Substitutions in a minibinder against a Leucothrix ribosomal subunit interface protein

Target sequence: MQTTIHSNDFTLTDALENFIKQQVSQSMAKCSDKIESLKIRLKDVNDPKQVKECSVEVRLAHQAPIVVSKRSDNAYASIREAVSRASRTTLRRVKKRRVKKAGLQL

Starting binder, 86 residues: HDYGGLSRAEYERRVRRIRSNLRRYVRAGMSPREFVDEVLRLVPSLDAAERILDEMEARGFPDRYIDEAQEHYSRVMLRRRRRAAQ

The predicted pose of the binder on its target:
């Protein structure tokens, strides 16, 4: 699984980079064999407030990519939340081959 | 926090309205794609769309519906990213 980190207008410290790698390793472990690549984008959203955005793009073989995004005033929180949601979404996508079509349920 | 150009009060009012009507949207036969488009029309905030998808998952909506909604949402995110990069 290839992981790429894009940081534009955002200072990527060694500590933050290590945190991203740990979160990816921990949260994506169950589906890592299904993932071709991860792209993680960090952004400092300055207008109107200082917020930290983490976006995760999961590329799967022969399937549309999954993109999730989380914002927080704390970069570590935005990363943790985005990676967690990306993991849950990927696992749901992988499971759909064994799950009956849900259709429109009430 | 991204309010999509709305005041905080208006953002929360619209999100609350969507959350109160989640099952009605599904019962009305709104496709997952139509649902995501409608959410983004009412609250043009990706943060709001993320919150609503998380809630549908937590409330046990059909996995197929949530997956298809997420797929469309991901496509919208990529389109917006391309526009922002130009």
């Amino acid at each position: 699984m290839q992981t790429t980190i894009h940081s534009n207008d955002f200072t990527l410290t060694d500590a933050l980079e290590n945190f991203i790698k740990q979160q990816v390793s921990q949260s994506m472990a169950k589906c890592s064999d299904k993932i071709e690549s991860l792209k993680i984008r960090l952004k400092d959203v300055n207008d109107p407030k200082q917020v930290k955005e983490c976006s995760v793009e999961v590329r799967l073989a022969h399937q549309a990519p999954i993109v999730v995004s989380k914002r927080s005033d704390n970069a570590y929180a935005s990363i943790r939340e985005a990676v967690s949601r990306a993991s849950r979404t990927t696992l749901r996508r992988v499971k759909k081959r064994r799950v009956k079509k849900a259709g429109l349920q009430l | 926090h991204d309010y999509g150009g709305l005041s905080r009060a208006e953002y929360e009012r619209r999100v609350r309205r969507i959350r109160s009507n989640l099952r009605r949207y599904v019962r009305a036969g709104m496709s997952p794609r139509e649902f995501v488009d409608e959410v983004l029309r009412l609250v043009p905030s990706l943060d709001a769309a993320e919150r609503i998808l998380d809630e549908m998952e937590a409330r046990g909506f059909p996995d197929r519906y949530i997956d298809e909604a997420q797929e469309h949402y991901s496509r919208v995110m990529l389109r917006r990213r391309r526009r922002a990069a130009q």

The site on this Leucothrix protein spans a helical face carrying R85, R88, T89, R92 and R93, a strand running from I66 to R71, and neighbouring strands and loops. The binder meets it mainly with helices 3 and 4. All structures and binding changes here are computed, and none is confirmed by measurement. Each trial is compared with the parent, the best design up to that point.

Following E57D and Q70Y, the complex is predicted to be less stable. In the parent, binder E57 forms salt bridges with target R88 and R92, while binder Q70 hydrogen bonds to target R85 and the V67 backbone. The variant cannot be placed reliably. A shorter acid and a bulky ring could each disturb these contacts, and neither is kept.

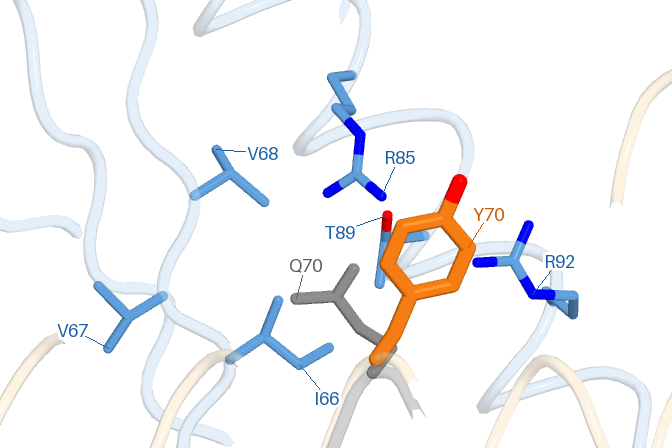
Q70Y overlaid on the parent's pose near target V67, R85 and T89, with the old side chain gray, the new one orange and target residues blue. Only one of the repeated predictions is pictured each time, with dashes for its possible hydrogen bonds; the description keeps to bonds found in a majority of the models.

With D2N and I66Q, predicted affinity is much higher. Binder loop residue 2 gives up its salt bridge to target R71, and Q66 on helix 4 lies against target R92, as the isoleucine did. An amide may suit that charged neighbour better, but the contacts do not explain so large a gain or apportion it. Both substitutions enter the parent.

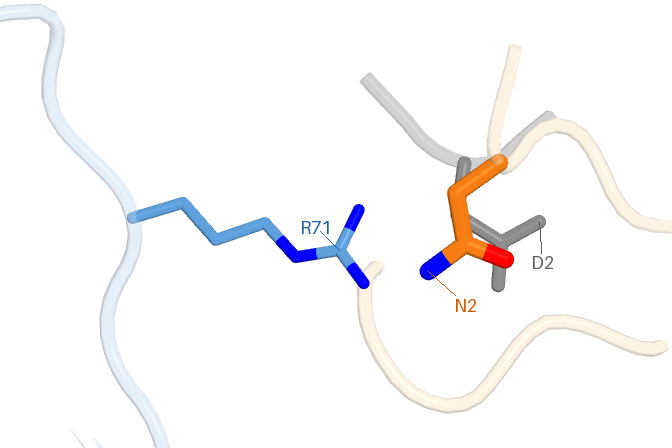
D2N near target R71, with the old binder overlaid on the new pose.

Q66I with R81E greatly hurts modelled binding. The restored isoleucine only grazes target R92. On helix 4, binder R81 sat near the like charge of target R41 and hydrogen bonded to target S55, whereas E81 finds no lasting partner. Either loss could matter, and the parent stands.

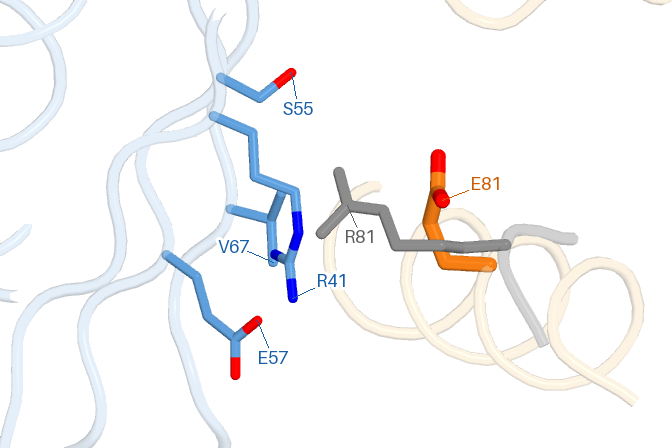
R81E near target R41, S55 and E57.

The predicted interaction suffers with N2D and D63E. Binder residue 2 remains at the fringe of target R71, and residue 63 on helix 4 still rests against target R92. These contacts offer no explanation for the decline, and the pair is dropped.

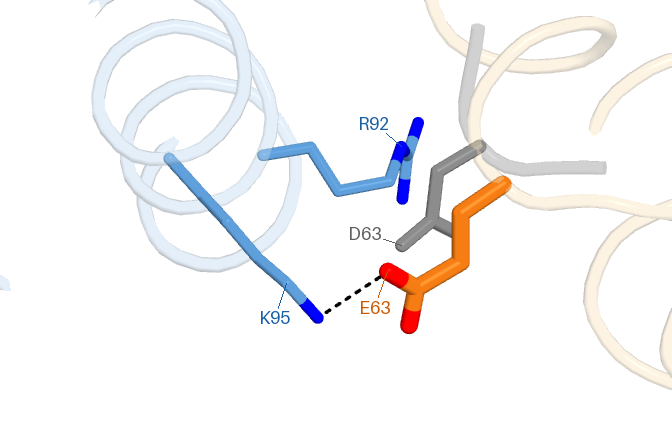
D63E near target R92 and K95.

If D47Q and R64W are introduced, binding is expected to stay about the same. The longer Q47 on binder helix 3 makes fuller contact with target R71, while W64 on helix 4 loses the arginine's faint contact with target K96. The effects may be small or may cancel, and neither substitution is kept.

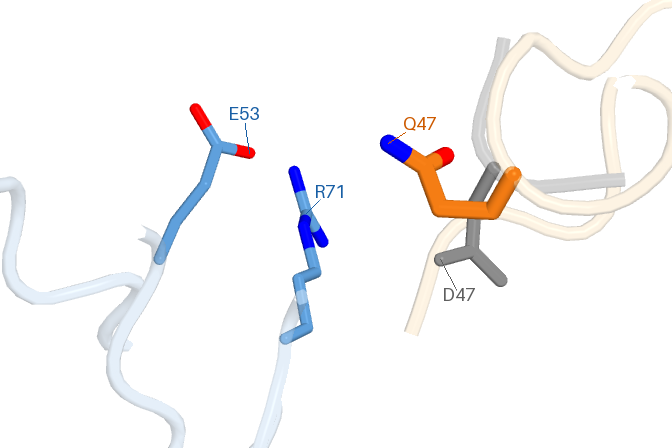
D47Q near target E53 and R71.

The R64I and E71F variant is predicted to bind far less strongly than the parent, and its placement is uncertain. Binder R64 was marginal, but E71 on helix 4 lay against target A64 and paired with target R97. Phenylalanine cannot supply that charge, a possible cause that this pair does not isolate. The parent is retained.

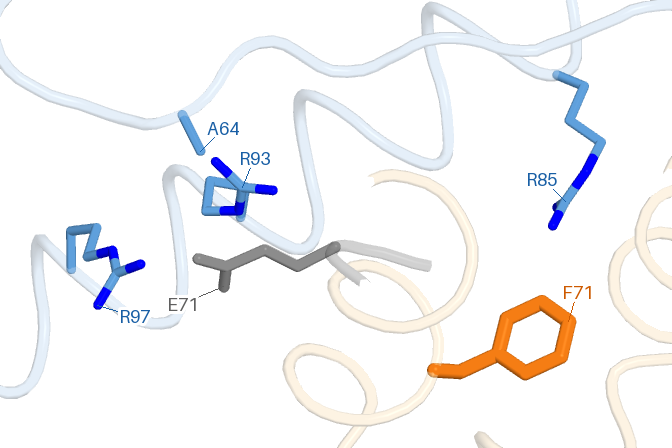
E71F overlaid on the parent's pose near target A64, R93 and R97.

Following N2H and E68F, the modelled complex is much less stable. Neither new binder residue holds a contact with the target, nor did E68 on helix 4. Elsewhere, binder E50 loses its hydrogen bond to the target S69 backbone and binder E57 its salt bridge to target R92, although D67 gains one there. The damage appears indirect, and both substitutions are discarded.

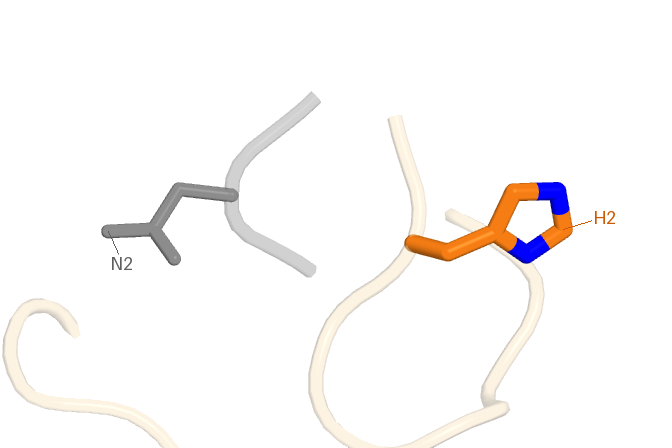
N2H, with the old binder overlaid on the new pose and no target residue close enough to draw.

For Y25I with R81E, predicted affinity is lower. Binder position 25, on helix 1, stays clear of the target in both forms. E81 gains a salt bridge to target R41, but gives up the S55 hydrogen bond and approaches the like charge of target E57. That trade may be poor, or losing the tyrosine may unsettle the binder's fold. The parent is unchanged.

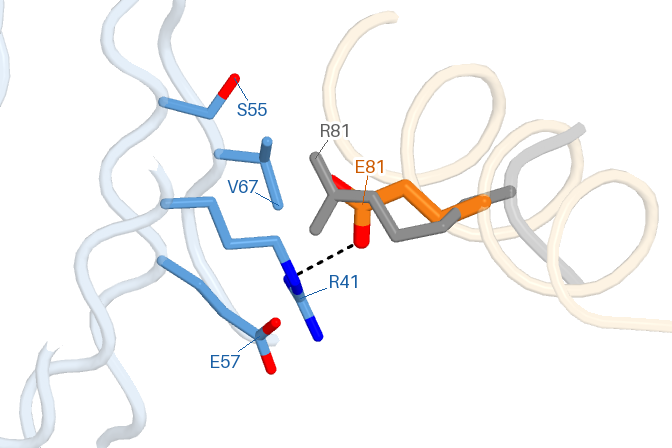
R81E near target R41, S55, E57 and V67.

R64H with R81K hurts computed binding. Binder K81 reproduces the arginine's hydrogen bond to target S55 and its closeness to R41, and H64 sheds only a faint contact with target K96. Little here accounts for the loss, and neither is carried forward.

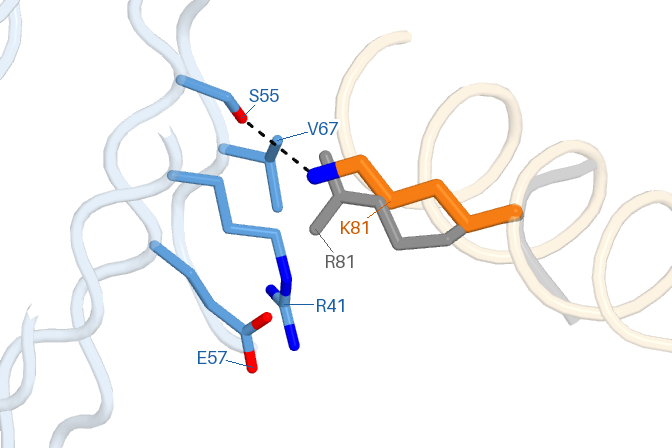
R81K near target R41, S55 and E57.

The modelled interaction suffers with E57D alone. In this parent, the glutamate on binder helix 3 pairs with target R85, R88 and R92 and lies along R88. Aspartate keeps the R88 and R92 salt bridges but loses the rest. With charge unchanged, reach is the likely problem, and glutamate stays.

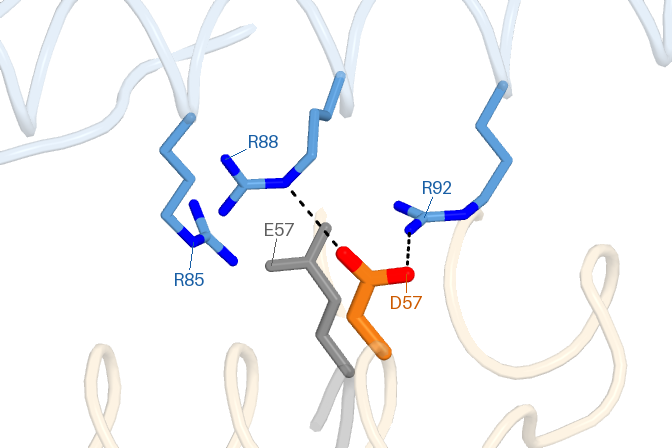
E57D near target R85, R88 and R92.

If D63E is introduced alone, binding is predicted to weaken. The longer binder side chain still touches target R92 and even adds a salt bridge to K95. The contacts therefore do not explain the result, and they show that an extra ion pair is no guarantee of improvement. Aspartate is retained.

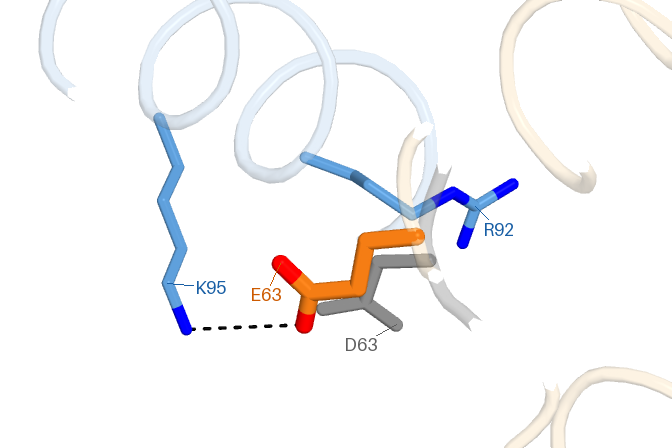
D63E near target R92 and K95.

The E71L and L78A variant is expected to bind far less strongly than the parent, and it has no dependable placement. Leucine cannot maintain binder E71's salt bridge to target R97, and alanine removes most of the helix 4 side chain that covered target P65 and V67. Either loss could be responsible, and both substitutions are rejected.

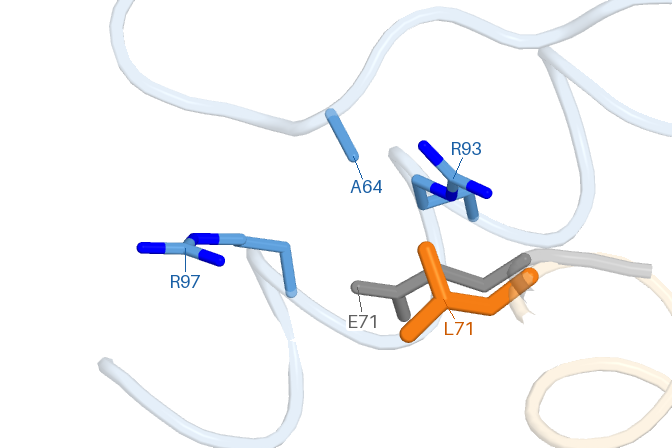
E71L near target A64, R93 and R97.

Following D67N and R81E, the complex is predicted to be more stable. On binder helix 4, D67 touched target R93 and K96 and paired with R93, whereas N67 rests against R92 and hydrogen bonds to it. E81 leaves target R41 and S55 and sits near the like charge of target E57. Since R81E also appeared in losing pairs, the new asparagine bond is a tempting explanation, but neither substitution is tested alone. Both join the parent.

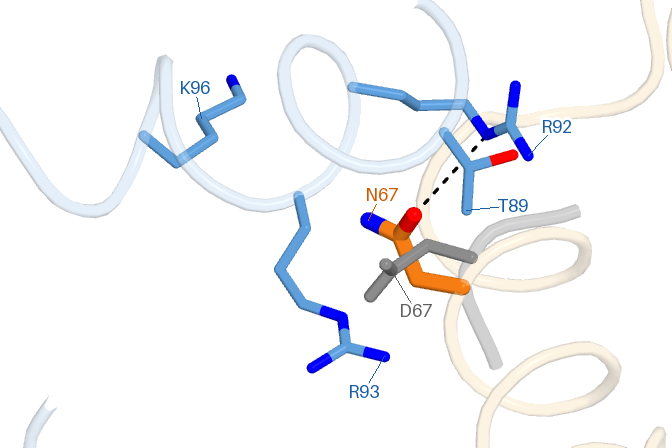
D67N near target T89, R92, R93 and K96.

With M77F, predicted affinity is higher. The methionine on binder helix 4 touched only target V67, while the ring spreads over S55, V67 and S69. Broader coverage of this uncharged strand surface probably helps. Elsewhere, binder E57 gains a salt bridge to target R85, and E50 loses its bond to the S69 backbone. F77 is carried forward.

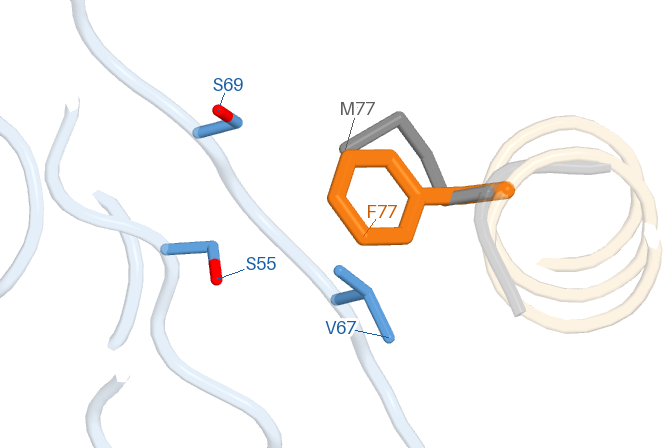
M77F near target S55, V67 and S69.

E50D neither helps nor hurts modelled binding. On binder helix 3, both acids pair with target R85. Aspartate trades side-on contact with target S69 for a hydrogen bond to its backbone and adds a salt bridge to K70. Either length seems acceptable, and the parent keeps glutamate.

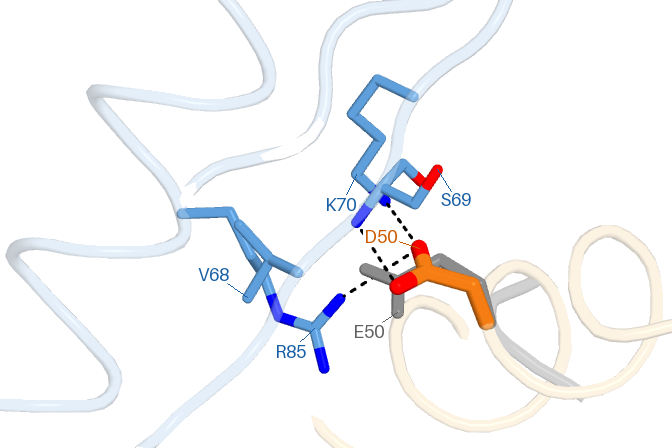
E50D near target S69, K70 and R85.

The predicted interaction suffers with E57N. Binder glutamate's salt bridges to target R85, R88 and R92 give way to glancing contact with the latter two, and new contacts from binder E50 do not compensate. Together with E57D, this suggests the position needs full length and probably charge as well. E57 stays.

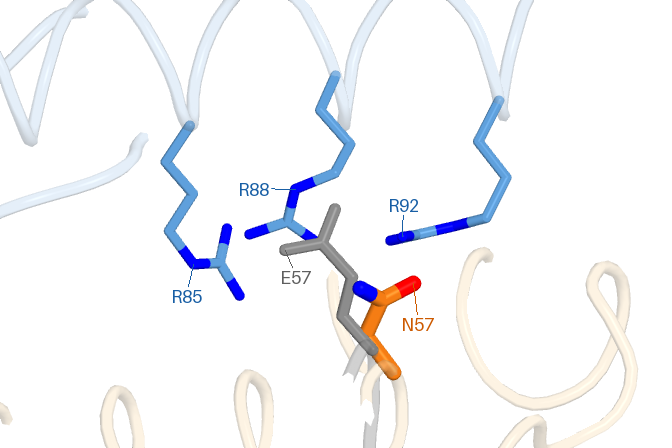
E57N near target R85, R88 and R92.

If D54A and S74V are introduced, binding is expected to weaken greatly, and the binder's position becomes uncertain. Alanine removes helix 3's salt bridges from D54 to target K70 and R85. On helix 4, S74 nestled against target I66 and V67 and hydrogen bonded to the V67 backbone, where valine adds bulk and lacks a hydroxyl. The pair leaves the cause unresolved and is discarded.

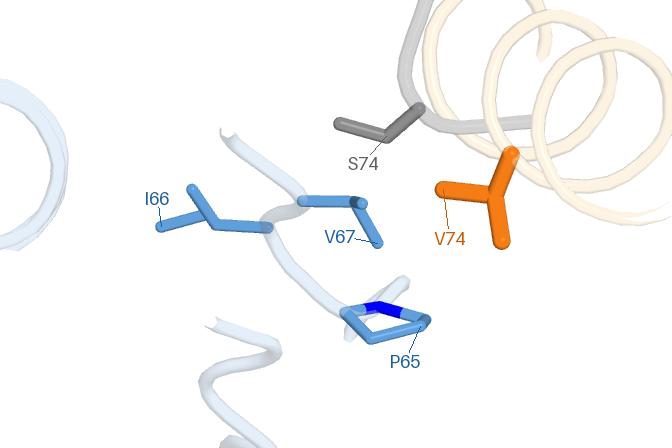
S74V near target P65, I66 and V67.

The best design carries D2N, I66Q, D67N, M77F and R81E. It has a confidently modelled interface and is predicted to bind far better than the start.

Final sequence: HNYGGLSRAEYERRVRRIRSNLRRYVRAGMSPREFVDEVLRLVPSLDAAERILDEMEARGFPDRYQNEAQEHYSRVFLRRERRAAQ

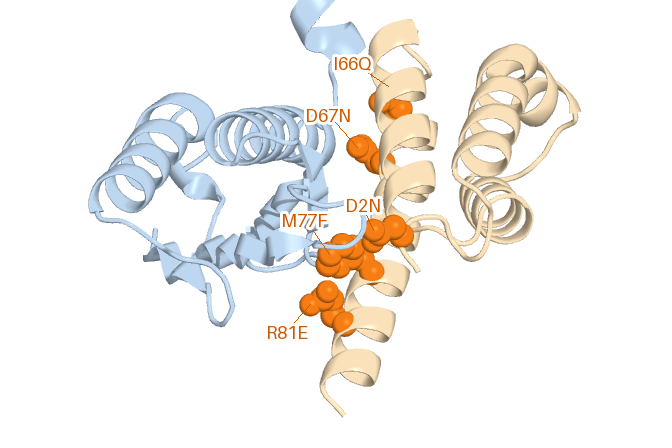
The whole final complex, with the target pale blue, the binder pale orange and side chains that differ from the start as orange spheres.

The predictions favor acids on binder helix 3 facing the target's K70, R85, R88 and R92. Position 57 does best as glutamate, position 50 accepts either acid, and D54 is worth preserving, though it was changed only in a pair. Around target R92, they favor the short acid D63 and the amides Q66 and N67, both of which hydrogen bond to R92 in the final model, although each amide arrived with another substitution.

Along the target's strand, the predictions favor an aromatic ring at binder position 77. They also support keeping Q70 and the small S74 for hydrogen bonds to the target V67 backbone, L78 for nonpolar cover, and E71 beside target A64, all on evidence from paired changes. Binder N2 and E81 have no established individual benefit. Avoid shortening the side chain at 57 or lengthening it at 63, be wary of hydrophobic replacements at 70, 71 and 74, and do not assume that another salt bridge will raise predicted affinity for this basic surface.